# Side-chain replacements in a minibinder against MobC

The target is the plasmid mobilization relaxosome protein MobC from Muribaculaceae.

Target sequence: MKVCTAEKFDLLTKAGQAGLTPTEYIRQSVAHSVVKERMTPELAEFRRDVCGMKNNLNQTAHVANRDGYAFAAQMNRELCARLDNALKHFGL

Starting minibinder sequence: MTPEEYKAKLREEYGVNVTVKKEGKKLTITIEMPKPGEKQERKMKKVIKEIAEERGLEAEVEIVPEGPPVSKQSFLLILLDILMLVHAV

Backbone model:
């Protein structure tokens, strides 16, 4: 298996941070990895759409807070938190 | 939040009625909601089935379109709450 230079550097960095050799890091990652099953296109699109809505609401909350519309800003932040919580709940 | 609380939220917040029947591992879900597009309907069914499958359940999803076309934001919020409902069953 060939890995590109950027992937090799990232592997060496992560293994070093964990105090492991690259081989040990790979073995631990495989052994403890929940196999990251490929998302279906529909679930991946759903995740992207939710993330996009979250970003738009966060930007709107920032502008509203800056301009003194505290209630609107809080409502948008609460909805963003709801979206974040839901994504975390489903492991997305 | 319980499945019944999610059903109430969907009804009150979005005018969406969800019926869920669980028979062993089989989950029959009927969703009365504003009209989704063809791609939205396929996505909703597939995502719901996939989330149910993670709990070892087989979901059969029927969507009963009612009223005006659903907005993109409403569609996402409705689907999210349905997924939370399915996960709580």
């Amino acid at each position: 298996m060939k890995v590109c230079t950027a992937e090799k550097f990232d592997l060496l960095t992560k293994a070093g941070q964990a105090g492991l050799t690259p081989t040990e890091y790979i073995r631990q990652s495989v052994a403890h990895s929940v196999v990251k099953e490929r998302m279906t296109p529909e679930l991946a699109e759903f995740r992207r759409d939710v993330c996009g809505m979250k970003n738009n609401l966060n930007q709107t909350a920032h502008v509203a807070n800056r301009d003194g519309y505290a209630f609107a800003a809080q409502m948008n932040r609460e909805l963003c938190a709801r979206l974040d919580n839901a994504l975390k709940h489903f492991g997305l | 939040m319980t499945p019944e609380e999610y059903k109430a939220k969907l009804r009150e917040e979005y005018g969406v009625n969800v019926t869920v029947k669980k028979e062993g591992k089989k989950l029959t879900i009927t969703i009365e909601m504003p009209k989704p597009g063809e791609k939205q309907e396929r996505k909703m069914k597939k995502v719901i089935k996939e989330i149910a499958e993670e709990r070892g359940l087989e979901a059969e999803v029927e969507i009963v379109p009612e009223g005006p076309p659903v907005s993109k934001q409403s569609f996402l919020l409705i689907l999210l709450d349905i997924l939370m409902l399915v996960h709580a069953v």

All structures and effects on binding described here are inferred by computation, and none has been measured.

## Trial 1: Glutamine 73 to glutamate

Replacing binder glutamine 73 with glutamate lowers predicted affinity relative to the starting design, which serves as the baseline. Gln73, in helix 3, rests against target Met53. The variant cannot be placed reliably on the target, so its contacts are unknown, although a negative charge may be poorly suited to this nonpolar neighbor. The baseline is unchanged.

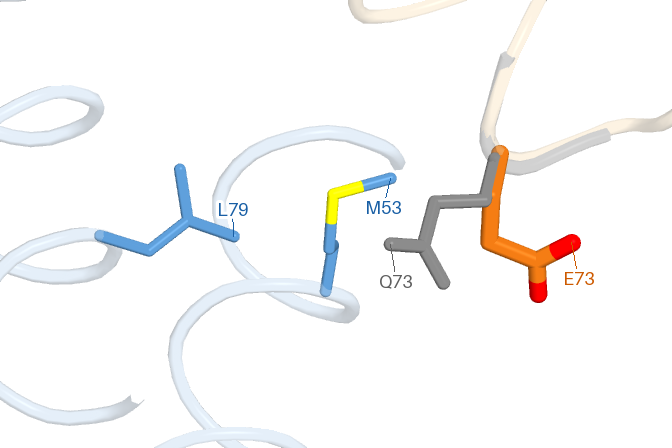
Glutamine 73 to glutamate, with the old side chain in gray, the new one in orange, and target Met53 and Leu79 in blue. The close-ups each come from a single predicted structure, whose polar contacts are dashed; the text counts only contacts that most of the models share.

## Trial 2: Lysine 43 to isoleucine

Changing lysine 43 to isoleucine in binder helix 2 is expected to help. Lys43 forms salt bridges with target Glu45 and Asp49, whereas Ile43 lies against target Glu42 and Glu45. New salt bridges join binder Arg42 to target Glu42 and binder Lys72 to target Asp49. Isoleucine may fit against the carbon portions of the glutamates while other residues take over the charge pairing. This variant becomes the baseline.

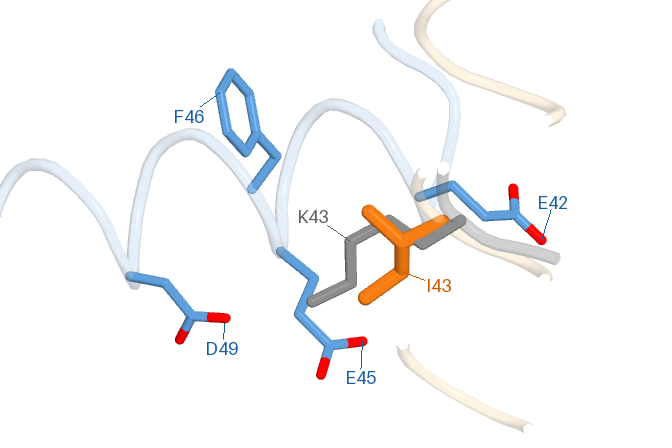
Lysine 43 to isoleucine, shown with target Glu42, Glu45, Phe46 and Asp49.

## Trial 3: Glutamate 50 to isoleucine and methionine 84 to tryptophan

Predicted affinity is higher when binder glutamate 50 changes to isoleucine and methionine 84 to tryptophan. In helix 2, position 50 trades a hydrogen bond to target Thr40 for nonpolar contact with target Leu43. In helix 3, Trp84 meets target Ala86, His89 and Phe90, as methionine does, but offers them a broad aromatic surface. Binder Ile43 also reaches target Phe46, and binder Glu54 pairs with target Arg38. Better hydrophobic packing is a plausible cause, though this trial alone cannot divide the credit. Both replacements enter the baseline.

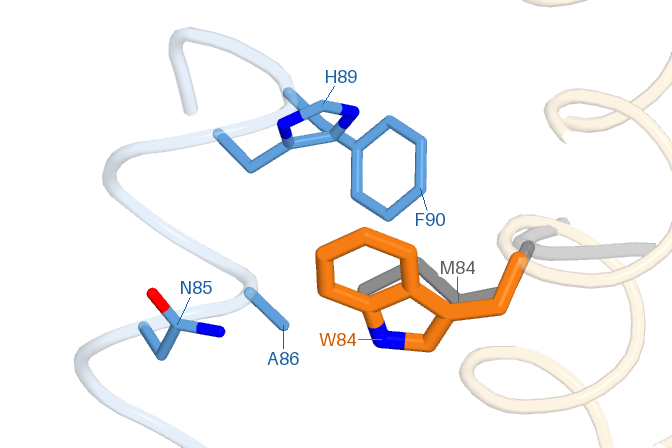
Methionine 84 to tryptophan beside target Asn85, Ala86, His89 and Phe90.

## Trial 4: Glutamate 53 to aspartate and glutamine 73 to lysine

Together, binder glutamate 53 to aspartate and glutamine 73 to lysine leave predicted affinity about the same. Glu53, in helix 2, sits near the like charge of target Glu37, while the shorter aspartate makes no lasting contact. Lys73 preserves the contact with target Met53, perhaps through its long carbon chain. Neither replacement is kept.

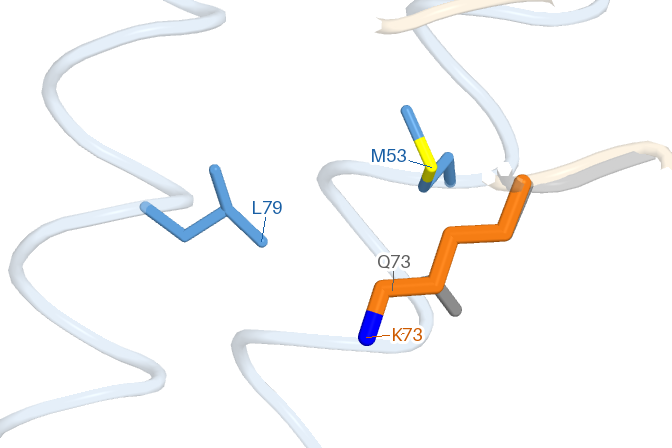
Glutamine 73 to lysine, shown with target Met53 and Leu79.

## Trial 5: Lysine 46 to arginine

Lysine 46 to arginine, in binder helix 2, is expected to make little difference. The lysine lies against target Thr40 and Glu42. Arginine keeps the Glu42 contact, gives up Thr40 and forms a salt bridge with target Glu37. The gain and the loss may offset each other, and the baseline retains Lys46.

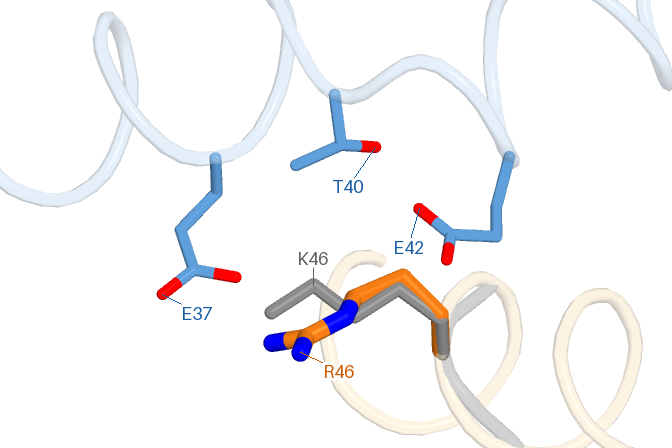
Lysine 46 to arginine near target Glu37, Thr40 and Glu42.

## Trial 6: Lysine 46 to threonine and tryptophan 84 to methionine

Combining binder lysine 46 to threonine with tryptophan 84 to methionine gives much lower predicted affinity. Thr46 still touches target Thr40 and Glu42. Met84 stays against target His89 and Phe90 but lacks the tryptophan's contact with target Ala86. Removal of the ring may explain the drop, although a cost from threonine cannot be excluded. Both replacements are discarded.

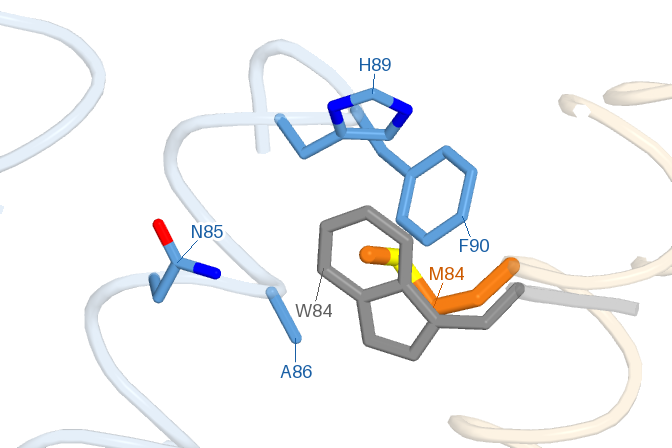
Tryptophan 84 to methionine, shown with target Asn85, Ala86, His89 and Phe90.

## Trial 7: Tryptophan 84 to leucine

On its own, binder tryptophan 84 to leucine is expected to hurt greatly. Where tryptophan spans target Ala86, His89 and Phe90, leucine reaches only Phe90. Packing is also lost between binder His87 and target His89, and between binder Ile43 and target Phe46. Hydrophobic character alone thus seems insufficient at position 84, where a compact, branched side chain covers less than a flat ring. Trp84 stays.

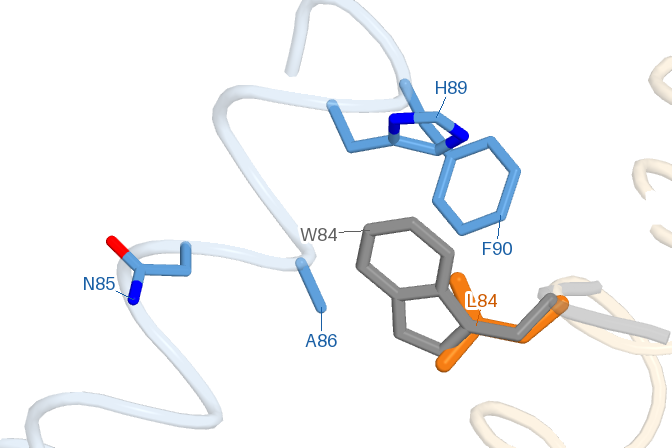
Tryptophan 84 to leucine beside target Asn85, Ala86, His89 and Phe90.

## Trial 8: Glutamate 54 to tyrosine

Predicted affinity is lower with glutamate 54 changed to tyrosine in binder helix 2. Glu54 forms a salt bridge with target Arg38, despite lying near acidic target Glu37. Tyrosine only grazes target Arg38 and Phe90. The ring apparently adds too little packing to repay the lost charge pair, and the baseline keeps Glu54.

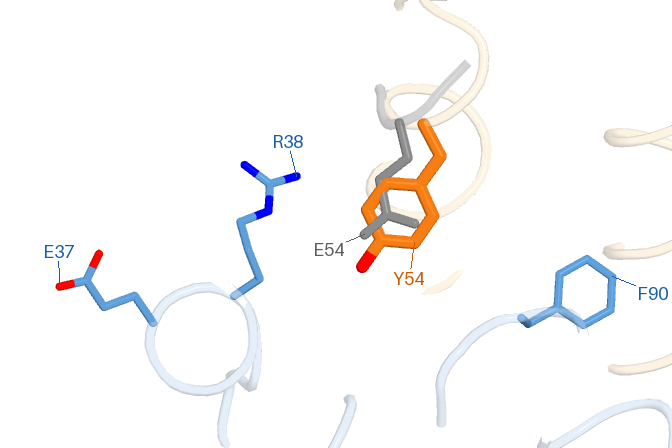
Glutamate 54 to tyrosine, shown with target Glu37, Arg38 and Phe90.

## Trial 9: Isoleucine 51 to threonine and aspartate 81 to threonine

Changing binder isoleucine 51 to threonine and aspartate 81 to threonine is expected to hurt substantially. In the baseline, Ile51 in helix 2 rests on target Phe90, and Asp81 in helix 3 makes marginal contact with target Arg82. No dependable arrangement emerges for the variant, so its contacts cannot explain the result. A polar hydroxyl beside Phe90 and the removal of a charge near Arg82 are both possible costs. The pair is not adopted.

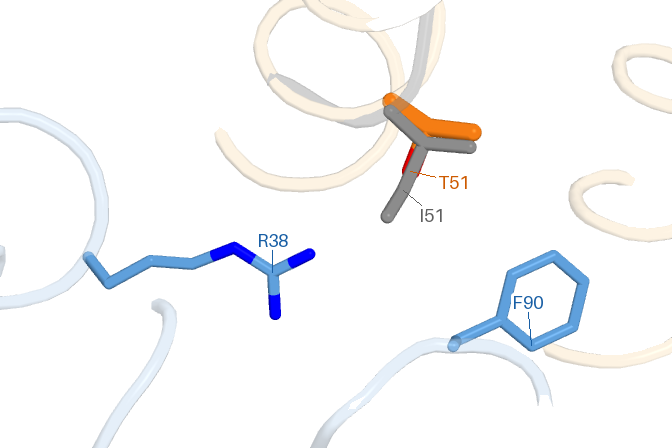
Isoleucine 51 to threonine, with the variant superimposed on the baseline's pose near target Arg38 and Phe90.

## Trial 10: Tryptophan 84 to alanine

Binder tryptophan 84 to alanine sharply lowers predicted affinity. The contacts with target Ala86, His89 and Phe90 give way to no persistent contact at this position, and the binder shifts on the target. This suggests that the large side chain helps to seat helix 3. The baseline stands.

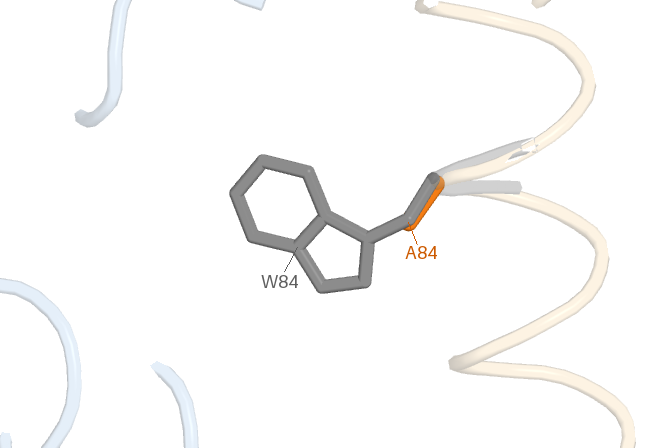
Tryptophan 84 to alanine, with the previous binder superimposed on the new pose and no target residue near enough to draw.

## Trial 11: Lysine 72 to tyrosine and leucine 83 to valine

With lysine 72 changed to tyrosine and leucine 83 to valine, both in binder helix 3, predicted affinity is far lower. In the baseline, Lys72 pairs with target Asp49, and binder Leu83 contacts target Phe46 and Phe90. The variant's placement is too uncertain to assign new contacts. Losing the positive charge, shortening the hydrophobic side chain, or both could be responsible. Neither replacement is carried forward.

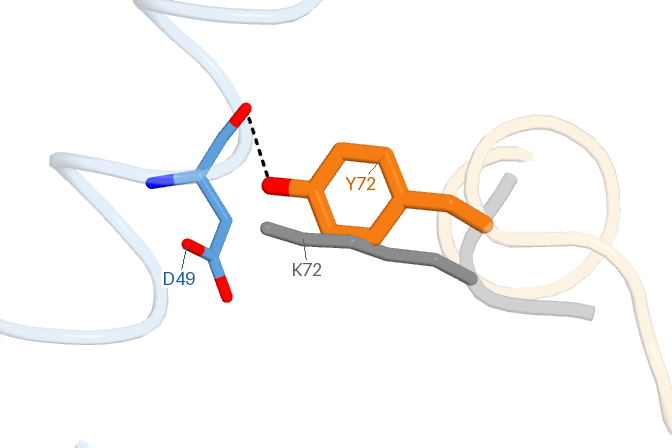
Lysine 72 to tyrosine, shown with target Asp49.

## Trial 12: Lysine 46 to arginine and leucine 83 to methionine

Binder lysine 46 to arginine, paired with leucine 83 to methionine, is expected to hurt considerably. Arg46 again bridges to target Glu37, while Met83 keeps target Phe90 but loses target Phe46. Binder Leu80 also leaves Phe46 for target Arg82 and Ala86, and binder Val47 loses target Leu43. Because Arg46 alone is roughly neutral, methionine is the likelier cause, perhaps because it lacks leucine's branched fit against both rings. The baseline is unchanged.

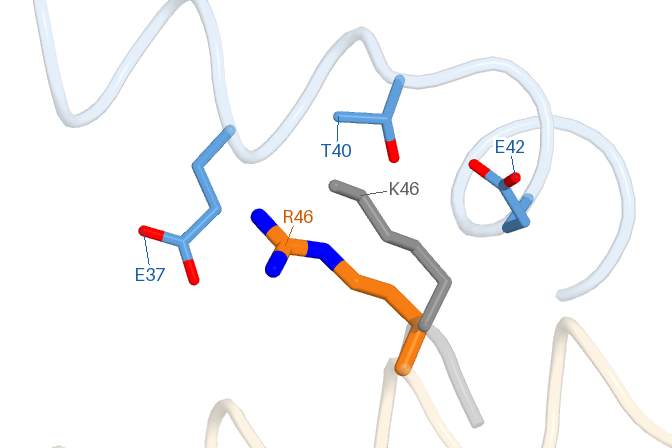
Lysine 46 to arginine in the double variant, with target Glu37, Thr40 and Glu42.

## Trial 13: Leucine 80 to threonine

Replacing leucine 80 with threonine in binder helix 3 gives lower predicted affinity. Leucine sits against target Phe46 and Val50, whereas threonine only brushes target Phe46, Leu83 and Ala86. A shorter, partly polar side chain probably leaves this nonpolar site underfilled. Leu80 is retained.

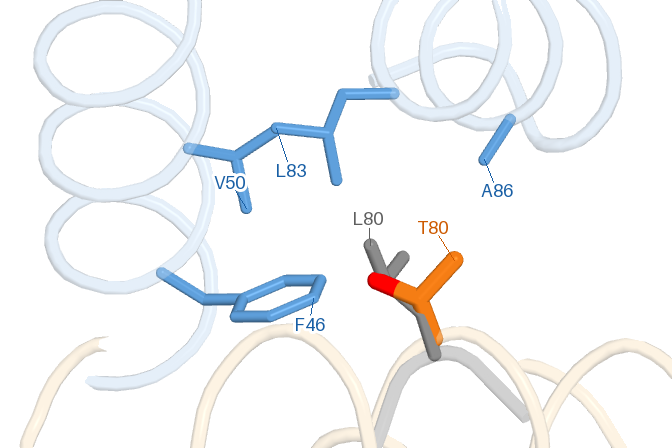
Leucine 80 to threonine among target Phe46, Val50, Leu83 and Ala86.

## Trial 14: Isoleucine 43 to lysine and tryptophan 84 to leucine

Predicted affinity is much lower after binder isoleucine 43 changes to lysine and tryptophan 84 to leucine. Lys43 recovers its salt bridges with target Glu45 and Asp49 but lacks isoleucine's contacts with target Glu42 and Phe46. Leu84 touches target His89 and Phe90 without reaching Ala86. The added charge pairs, including one between binder Glu13 and target Arg82, apparently fail to compensate for reduced packing. Both replacements are dropped.

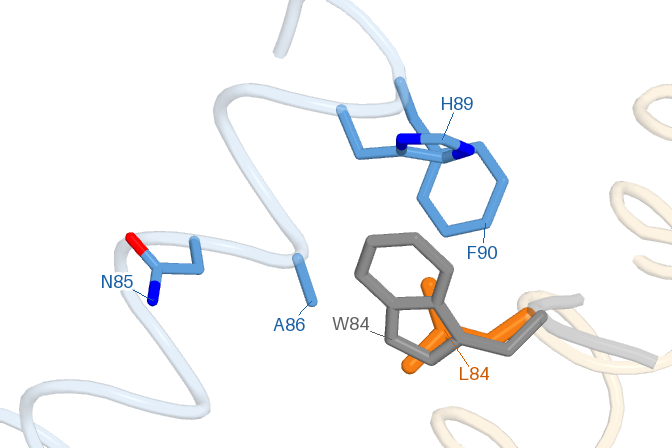
Tryptophan 84 to leucine in the double variant, with target Asn85, Ala86, His89 and Phe90.

## Trial 15: Glutamate 38 to lysine and valine 47 to leucine

Glutamate 38 to lysine and valine 47 to leucine, in binder helix 2, are together expected to hurt greatly. Position 38 has no stable target contact in either form, and Leu47 meets target Leu43 and Phe46 just as valine does. Nearby, however, binder Ile43, Lys46 and Ile50 lose contact with target Glu45, Glu42 and Leu43, respectively. The bulkier leucine may disturb the seating of the helix, but its effect is not separated from the charge reversal. The baseline stays as it is.

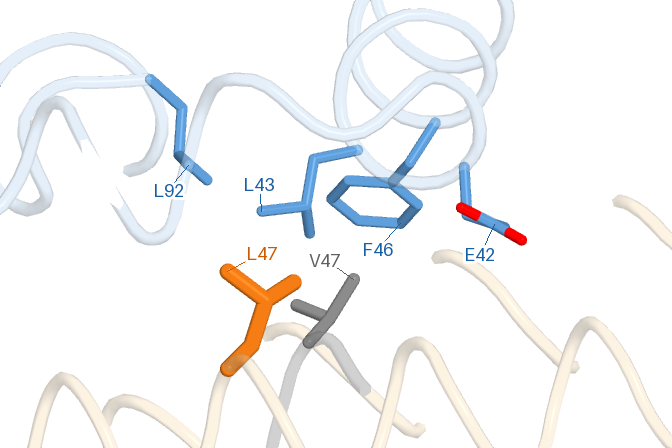
Valine 47 to leucine, shown with target Glu42, Leu43, Phe46 and Leu92.

## Trial 16: Tryptophan 84 to glycine

Changing binder tryptophan 84 to glycine lowers predicted affinity. Of the contacts with target Ala86, His89 and Phe90, only a faint one with Phe90 remains, consistent with a preference for a large ring here. The contacts do not explain why glycine costs less than alanine or leucine. The replacement is not kept.

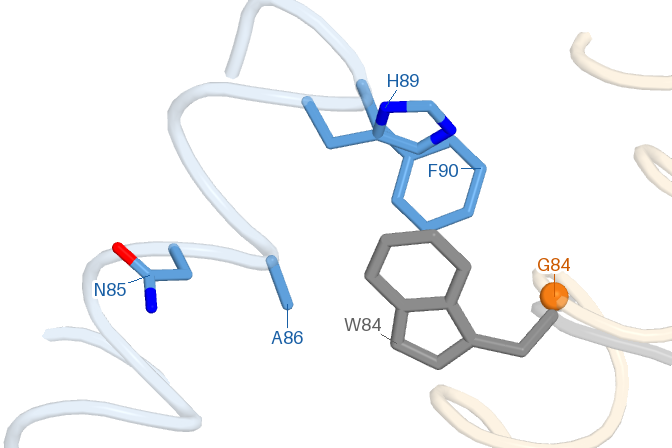
Tryptophan 84 to glycine beside target Asn85, Ala86, His89 and Phe90.

## Trial 17: Leucine 79 to valine and tryptophan 84 to tyrosine

The combination of binder leucine 79 to valine and tryptophan 84 to tyrosine is expected to help. Both helix 3 positions keep their partners: target Phe46 for Val79, and target Ala86, His89 and Phe90 for Tyr84. Binder Leu76 and Leu77 gain contacts with target Val50 and Leu79, respectively, and binder Glu13 pairs with target Arg82, although binder His87 loses its packing against target His89. Tyrosine seems to preserve the aromatic coverage while the helix settles more favorably, but neither replacement can be credited alone. Both join the baseline.

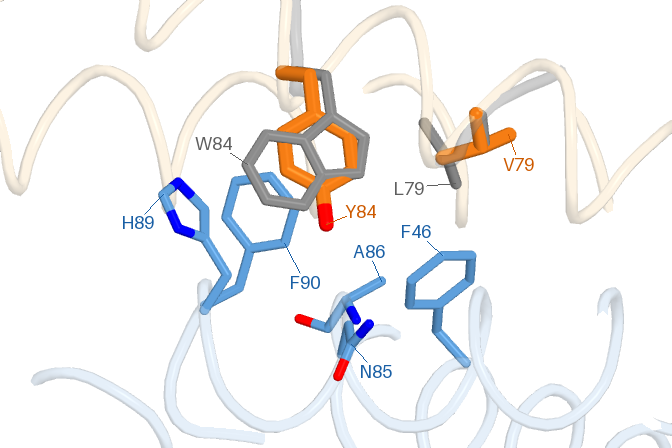
Tryptophan 84 to tyrosine and leucine 79 to valine, with target Phe46, Asn85, Ala86, His89 and Phe90.

## Trial 18: Leucine 76 to alanine and leucine 80 to serine

Against the new baseline, binder leucine 76 to alanine with leucine 80 to serine gives far lower predicted affinity. Leu76 contacts target Phe46, Asp49, Val50 and Met53, and Leu80 contacts target Phe46 and Ala86. Ala76 merely skims target Val50 and Leu83, as Ser80 does target Arg82, Leu83 and Ala86. The salt bridge from binder Lys72 to target Asp49 also disappears. The small side chains probably hollow out the nonpolar face of helix 3, and both leucines are retained.

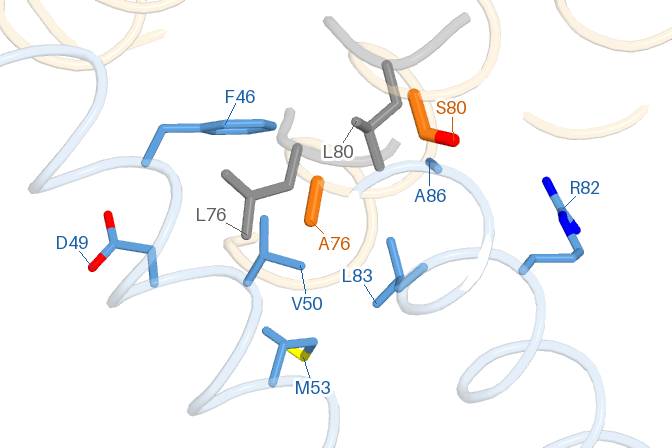
Leucine 76 to alanine and leucine 80 to serine, with target Phe46, Asp49, Val50, Met53, Arg82, Leu83 and Ala86.

## The resulting design

The best design is the trial 17 variant, whose predicted affinity is far higher than that of the starting design and whose interface is modelled with confidence. It carries lysine 43 to isoleucine, glutamate 50 to isoleucine, leucine 79 to valine and methionine 84 to tyrosine.

Final minibinder sequence: MTPEEYKAKLREEYGVNVTVKKEGKKLTITIEMPKPGEKQERIMKKVIKIIAEERGLEAEVEIVPEGPPVSKQSFLLIVLDILYLVHAV

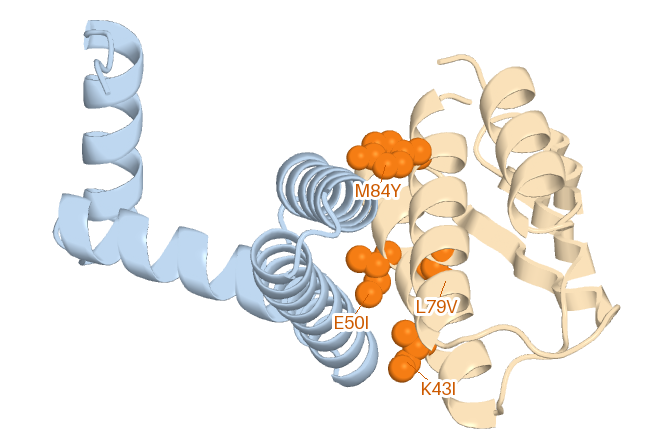
The whole final complex, with the target in pale blue, the binder in pale orange and the side chains that differ from the start as orange spheres.

## What the predictions favor against MobC

The predictions favor a hydrophobic face on binder helices 2 and 3 that covers target Phe46 and Phe90 and their neighbors. The clearest preference is for a large aromatic residue, tyrosine or tryptophan, at binder position 84, spanning target Ala86, His89 and Phe90. Leucine is favored at binder position 80 and isoleucine at 43. Evidence from paired replacements, which is less direct, supports leucine at binder positions 76 and 83, isoleucine at 50 and 51, and valine at 47 and 79.

Around this core, the models favor complementary charges, notably binder Glu54 with target Arg38 and, less certainly, binder Lys72 with target Asp49. Binder position 46 accepts lysine or arginine, and 73 appears to accept glutamine or lysine.

In the binder, the predictions argue against small or aliphatic residues at 84, small or polar residues in place of the core leucines, glutamate at 73, trading the packing at 43 for salt bridges, and possibly added bulk at 47.